Mutations in a minibinder against a YbjN domain-containing protein

The surface covered by the binder on its target, a YbjN domain-containing protein, comprised a largely hydrophobic helix face, the adjacent strands and a segment near the N terminus. The binder was a helical minibinder of 84 residues. All structures and binding outcomes were computational predictions, and none was measured experimentally.

Target sequence: MSVPAARLQAMPSLAQVSQTALPFSPDTFVMTPEGVLGIAQPPRPARLHFMADGLPFSIAVGFDGEKSRSQVWAEIGHIPYTAQSPERRRQLLAILRGIQDRRGTRFLVQEGQKILLFSEAEFEGQATPEDLIHQTVVALQQARPFLRLLAPYL

Starting binder sequence: SSEEFARQPITREKLELDIHAFLNLLAAFFEYDPSIVESKGLTIETAIGKATAMSNEVLKKFDGKMTPKDVTEKYISIPRAVLA

Computed backbone of the complex, before any changes:
């Protein structure tokens, strides 16, 4: 039995959830002075939201006529300012530097303080709900060890 | 390493967490676009109930040998079966 035929029959297209401008544009990514990957401004709103691992996740998908791109993220906590807890801040940043080169699922710092779990994937053609489920499950599987590592410092 | 992680079997605890995330996400899709289930003569409640039952069967058959890839392939097949 052909997998493509079964895939096309399972769910309708994601056209109704598609966004022209994705929440994270390439121009917003920066390397902070602390050596961690960050974003210069808040992500734009997403249309899909769900709870997983006690965190409020967001998903956005876009289609350019040939390929789909999907962004999945959740705010997982905040980095304390130096004046509040300099040792906790230092330890948290050291962990973030150590894990920032992971493929697929990444941790980003917004405005020097908010920590975001982020995953981005590209799909041929119009993405299906199964594609987004797959991306999300993989992202969570990859992130959970690091979420446990970060938790004492958040 | 990432290669070693991808080949390691998951624990039952991780599978249960993945099932919870999967069912919540599926419900969010159905709530955002109910035509996905209504075109098949289903309600959202009934469709999620079927997906939950199928997920419990995956847990019952858990043998400790499933990799992350095996788990994600199950989650691709469940929505197809619910909406068939």
């Amino acid at each position: 039995m052909s997998v493509p035929a079964a895939r096309l029959q399972a769910m309708p297209s994601l056209a109704q959830v598609s966004q022209t401008a994705l929440p994270f544009s390439p121009d917003t990514f920066v390397m902070t002075p602390e050596g961690v990957l960050g974003i210069a401004q808040p992500p734009r709103p997403a249309r899909l939201h769900f709870m997983a691992d006690g965190l409020p996740f967001s998903i956005a998908v876009g289609f350019d006529g040939e390929k789909s791109r999907s962004q999945v993220w959740a705010e997982i906590g905040h980095i304390p300012y130096t004046a509040q807890s300099p040792e906790r801040r230092r330890q948290l940043l050291a962990i973030l530097r150590g894990i920032q080169d992971r493929r697929g699922t990444r941790f980003l710092v917004q405005e020097g303080q908010k920590i975001l779990l982020f995953s981005e994937a590209e799909f041929e053609g119009q993405a299906t709900p199964e594609d987004l489920i797959h991306q999300t499950v993989v992202a969570l599987q990859q992130a959970r060890p690091f979420l446990r590592l970060l938790a004492p410092y958040l | 390493s990432s290669e070693e992680f991808a080949r390691q079997p998951i624990t039952r605890e991780k599978l249960e967490l993945d099932i919870h995330a999967f069912l919540n996400l599926l419900a969010a899709f159905f709530e955002y676009d109910p035509s996905i289930v209504e075109s098949k003569g289903l309600t959202i409640e009934t469709a999620i109930g079927k997906a939950t039952a199928m997920s419990n069967e995956v847990l019952k058959k858990f043998d400790g040998k499933m990799t992350p890839k095996d788990v994600t392939e199950k989650y691709i097949s469940i929505p197809r079966a619910v909406l068939a």

Binder helix 2 initially lay across the target's helix and strands, while helix 5 ran along the same target helix. Each step introduced mutations into the best binder so far, termed the baseline.

In step 1, the predicted affinity of the L26R+V71M variant declined. Binder L26, in helix 2, had only grazed target M11 and I133, as V71, in helix 5, had grazed target Q141. The variant could not be placed reliably on the target. A charged arginine may have suited those nonpolar neighbours poorly, but the two mutations were not separated.

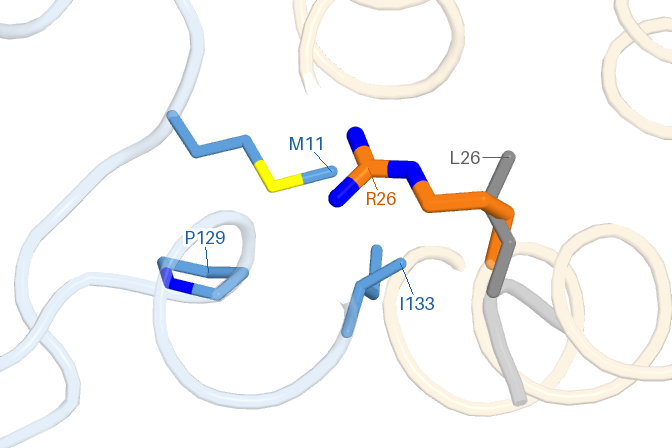
L26R overlaid on the earlier pose near target M11, P129 and I133, with the old side chain gray, the new one orange and target residues blue. Each close-up shows one of several predicted models, with close polar atoms joined by dashes; some don't hold up in repeat predictions, and the text doesn't count them.

In step 2, T72V kept predicted affinity at about the baseline level. Both side chains at this helix 5 position rested against target H134 and V137, suggesting that the threonine hydroxyl was dispensable. The pose shifted, bringing binder P79 against target I133 and drawing binder F29 away from target L48 and I133. T72 was retained.

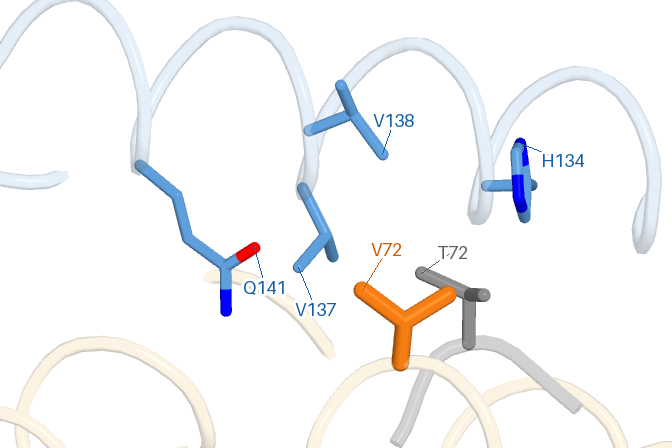
T72V beside target H134, V137, V138 and Q141.

Step 3 modified the binder through L17I, and its predicted affinity fell. In helix 2, L17 had made marginal contact with target D53 and R144, and the variant gave no dependable pose. Such light contacts did not explain the loss, although isoleucine branches at the beta carbon and may have fitted the helix less well.

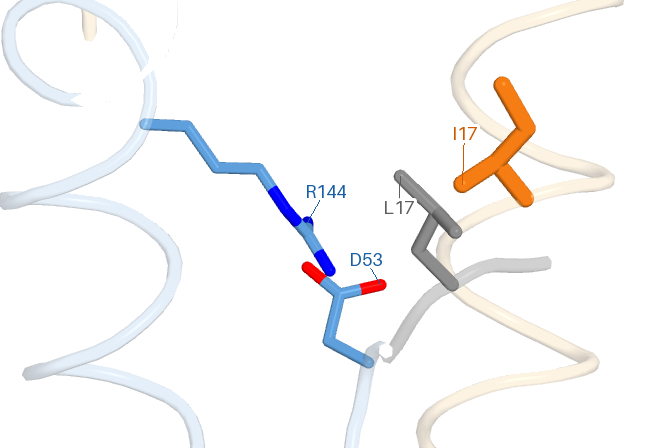
L17I beside target D53 and R144.

Taken on its own in step 4, F29I appeared to favor modelled binding strongly. The phenylalanine in helix 2 had touched target L48, P129, L132 and I133, whereas isoleucine kept only P129 and L132. Nearby, binder Y32 exchanged target V17 for L14. Since the smaller residue did better while touching less, the site probably accommodated a compact aliphatic group more easily than a rigid ring. This variant became the baseline.

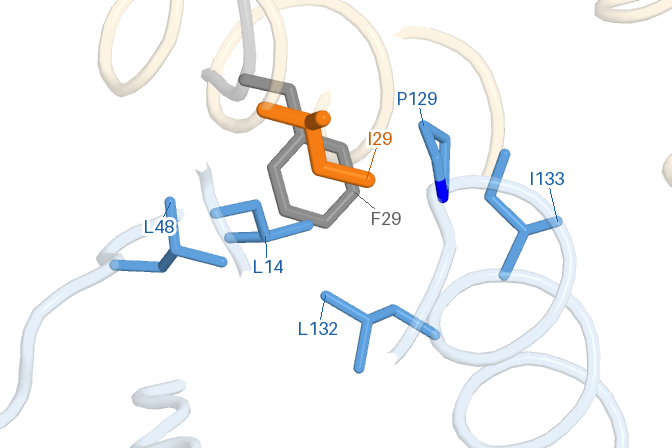
F29I among target L14, L48, P129, L132 and I133.

For the F5I+Y32N variant of step 5, predicted affinity improved. In the baseline, F5 of helix 1 lay against target P145, but I5 had no persistent partner. Binder Y32 had spanned target L14, R47 and L48, and N32 kept only L48. Binder D18, L25 and D33 gained contacts with target V137, L132 and Q16, respectively. Removing peripheral bulk may have let helix 2 settle more closely, though neither mutation could be credited alone. Both were carried forward.

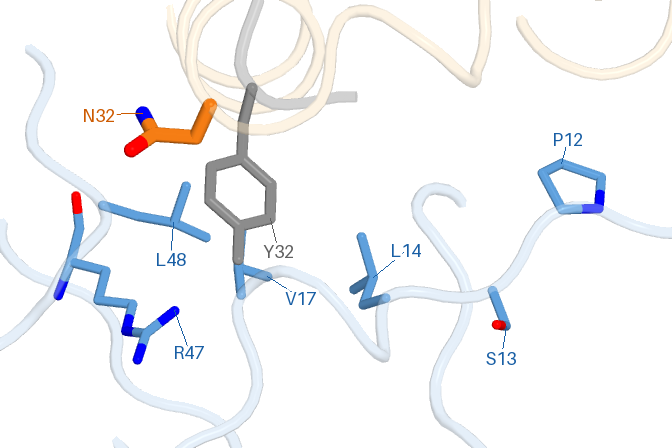
Y32N near target L14, V17, R47 and L48.

Relative to that baseline, L17I+D33A in step 6 lowered predicted affinity sharply. Binder L17 had leaned on target R144, while I17 merely brushed R144 and D53. In the loop after helix 2, alanine gave up the contact of D33 with target Q16. Binder D18 also lost target V137, and binder L25 lost target I59 and L132. L17I had already been unfavorable alone, so the share due to D33A was uncertain.

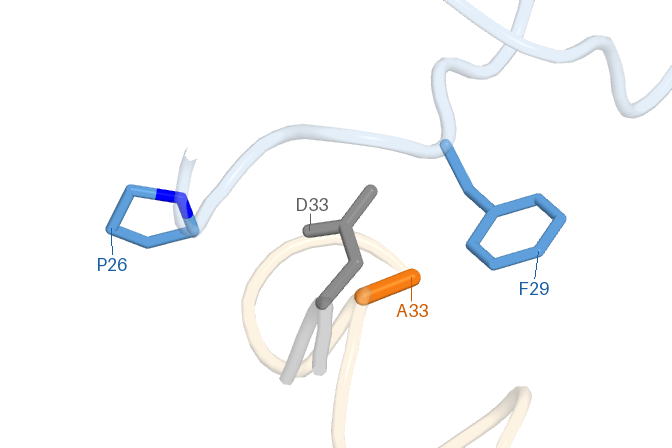
D33A with the old binder overlaid on the new pose, near the target's P26 and F29.

Step 7 introduced I29W+D33N, and the expected affinity fell steeply. Binder I29 had contacted target P129 and L132, and D33 had contacted target Q16, but no reliable pose emerged for the variant. Crowding by tryptophan would agree with the earlier benefit of removing phenylalanine, although loss of the charge at position 33 could also have contributed.

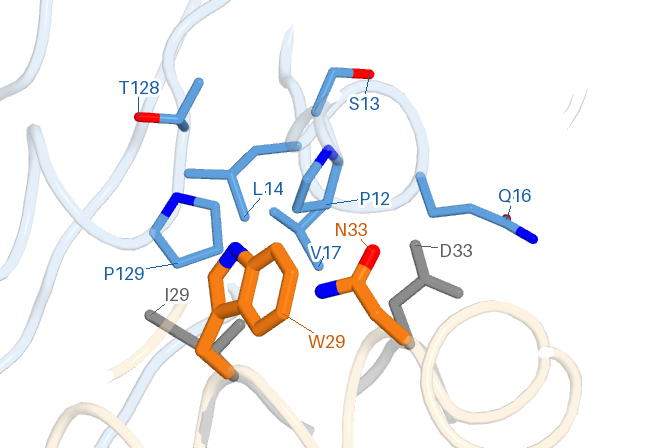
I29W+D33N overlaid on the earlier pose, near target L14, Q16, V17 and P129.

Taken together in step 8, K14E+P79Y appeared to favor modelled binding. In helix 2, K14 had placed a positive charge near target R148, and glutamate replaced that likely repulsion with a salt bridge. In helix 5, P79 had scarcely reached target I133, whereas tyrosine covered P129, E130 and I133. Removing proline may also have steadied the helix. Either mutation could have driven the gain, which came despite lost contacts at binder D18 and L25. Both entered the baseline.

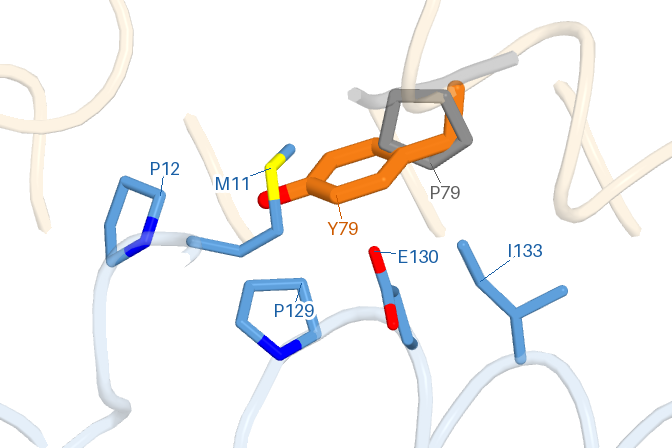
P79Y beside target P129, E130 and I133.

For T72L+Y79F in step 9, predicted affinity held steady, and the baseline was kept. Leucine at binder position 72 added target V137 to the existing H134 contact. F79 covered target P129, E130 and I133 just as tyrosine had, suggesting that the ring mattered more than its hydroxyl.

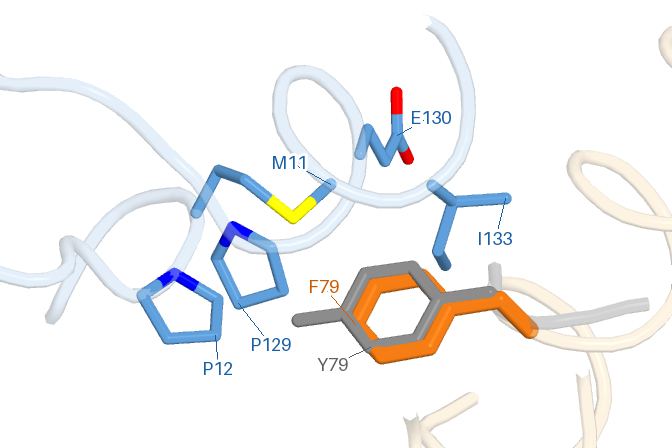
Y79F beside target P129, E130 and I133.

Compared with the baseline, L26P in step 10 reduced computed affinity. Both residues touched target I133, but binder Y79 lost target P129, while binder F22, L25 and T72 gained contacts. These changes offered no clear explanation. Proline lacks a backbone amide hydrogen and probably disturbed helix 2.

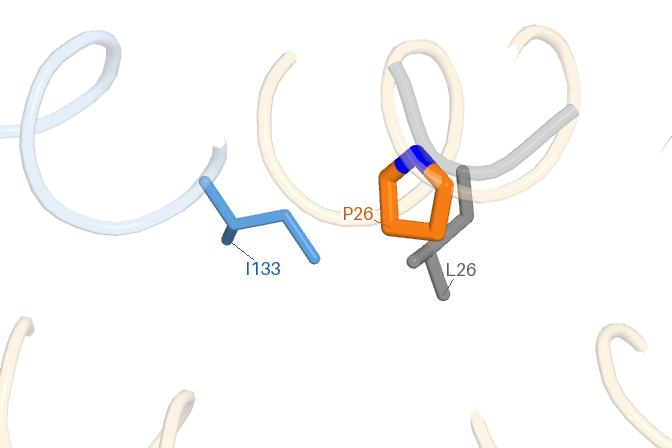
L26P beside target I133.

Step 11 altered the binder through N32M+Y79W, and its predicted affinity dropped. Methionine kept target L48 and added V17, while tryptophan met the same target residues as tyrosine. However, binder D33 lost its packing against target Q16, as did binder R80 against target E130. One or both larger side chains may have displaced their neighbours.

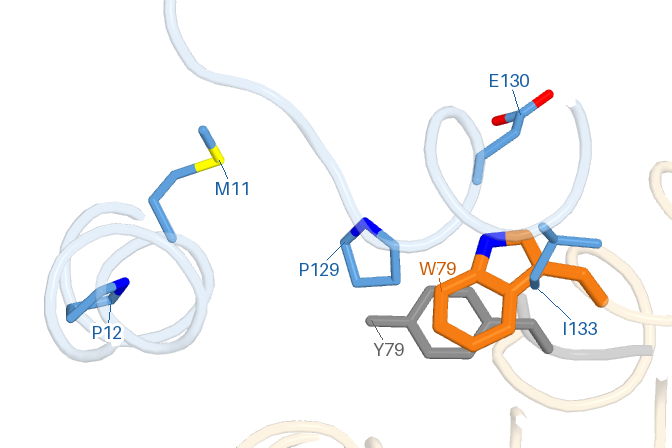
Y79W beside target P129, E130 and I133.

On its own in step 12, T72L appeared neutral for modelled binding and was not adopted. Leucine again reached target V137 as well as H134, while binder I76 traded target H134 for I133. The extra bulk seemed simply to redistribute packing. Together with step 9, this implied that Y79F had also been roughly neutral.

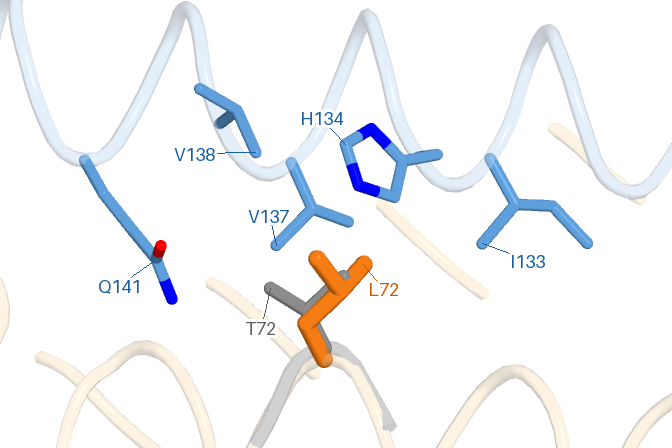
T72L near target I133, H134, V137 and Q141.

For the L17V+L25Y variant of step 13, predicted affinity declined greatly. Binder L17 had rested on target D53 and R144, and L25 had been seated among target F50, I133 and T136. The variant could not be positioned with confidence. Tyrosine may have been too large and polar for that central site, and valine repeated the beta branching of L17I, so either could have been responsible.

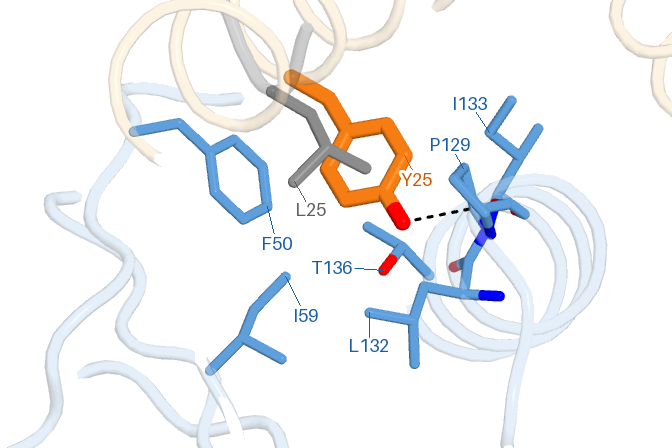
L25Y among target F50, I59, L132, I133 and T136.

In step 14, Y75L raised predicted affinity above the baseline. The tyrosine in helix 5 had by then only skimmed target I133, whereas leucine sat against V137. Binder D18 and L25 regained target V137 and L132, respectively, and binder T72 formed a hydrogen bond to target Q141. The smaller aliphatic side chain plausibly let both helices fit the hydrophobic face more closely. Y75L was carried forward.

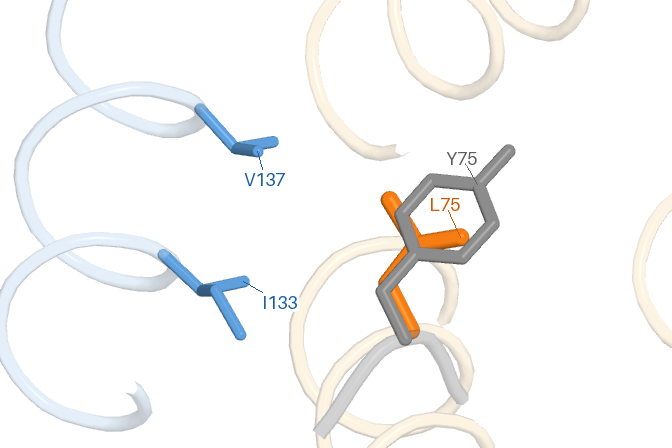
Y75L beside target I133 and V137.

Step 15 modified the binder through E14W, and its expected affinity held steady. Tryptophan gave up the salt bridge to target R148 and lay against R144 and P145, while binder E13 took over the pairing with R148. The new packing and substitute bridge may have offset the loss. E14 was retained.

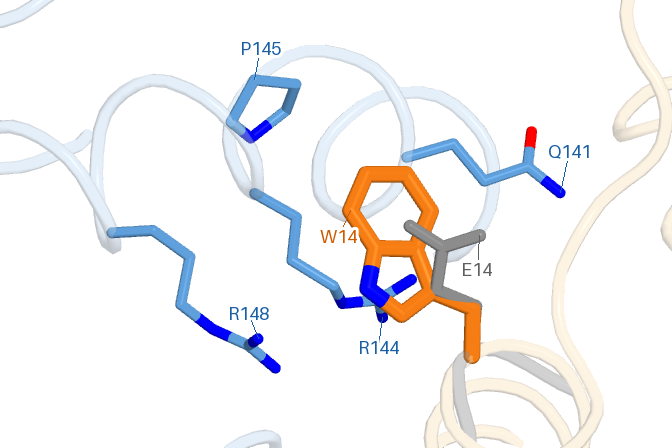
E14W near target Q141, R144, P145 and R148.

Taken alone in step 16, L17Q appeared to leave modelled binding unchanged and was not kept. Glutamine preserved the contacts of leucine with target D53 and R144 and added a hydrogen bond to R144. Its acceptance suggested that shape near the backbone mattered more here than hydrophobicity, since neither residue is beta-branched.

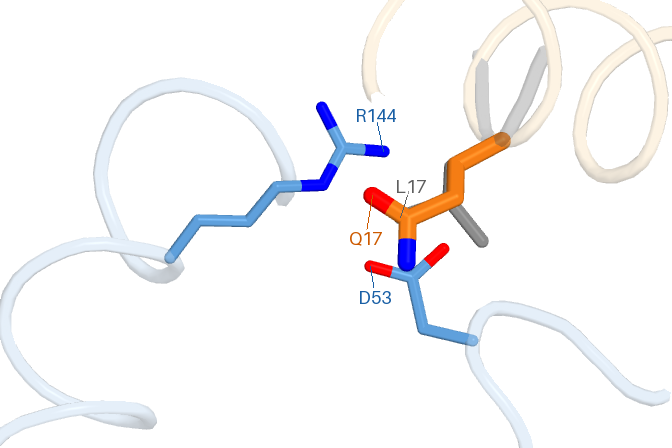
L17Q beside target D53 and R144.

For E14D+I29L in step 17, predicted affinity stayed about level, and the baseline stood. Aspartate maintained the salt bridge to target R148, and leucine added target L48 to the P129 contact of isoleucine. Binder L25 and I36 lost target L132 and P12, respectively. The pair was probably tolerated because it preserved both charge and aliphatic character.

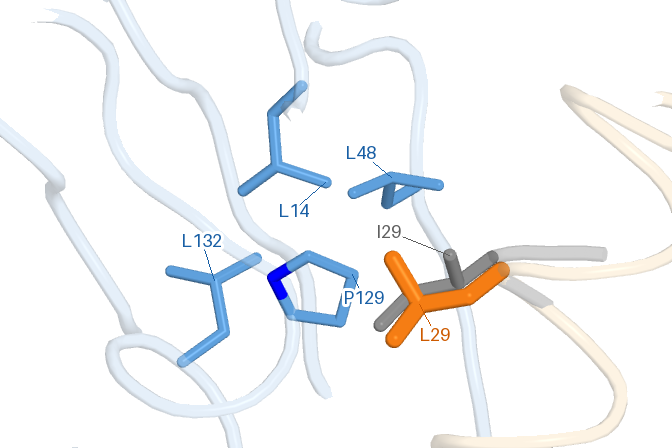
I29L among target L14, L48, P129 and L132.

The best design overall was that of step 14, which carried F5I+K14E+F29I+Y32N+Y75L+P79Y. It was predicted to bind far better than the starting design, with a confidently modelled interface.

Final binder sequence: SSEEIARQPITREELELDIHAFLNLLAAIFENDPSIVESKGLTIETAIGKATAMSNEVLKKFDGKMTPKDVTEKLISIYRAVLA

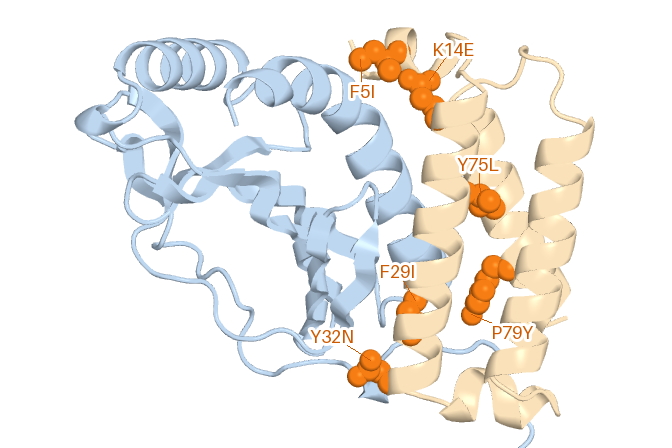
The final complex, with the target pale blue, the binder pale orange and side chains differing from the start as orange spheres.

Overall, the predictions favored a hydrophobic center of moderate bulk. Binder F22, L25 and L26 gathered around target I133, with L25 also reaching F50, L132 and T136. Position 29 was best served by isoleucine or leucine against target P129, and position 75 by leucine against target V137. Tyrosine or phenylalanine suited position 79, over target P129, E130 and I133, while position 72 accepted threonine, valine or leucine.

Around that center, the favored designs offered polar partners. An acidic residue at or beside binder position 14 paired with target R148, and position 17 took leucine or glutamine. Binder D18 engaged target Q141 and R144, N24 bonded to the backbone of target M51, and R80 paired with target E130, although these positions were never varied. The predictions disfavored isoleucine at 17, proline at 26 and the aromatic residues tried at 29 and 75. Evidence from paired mutations alone also argued for keeping N32 and D33, and for avoiding lysine at 14, valine at 17, tyrosine at 25, arginine at 26 and tryptophan at 79.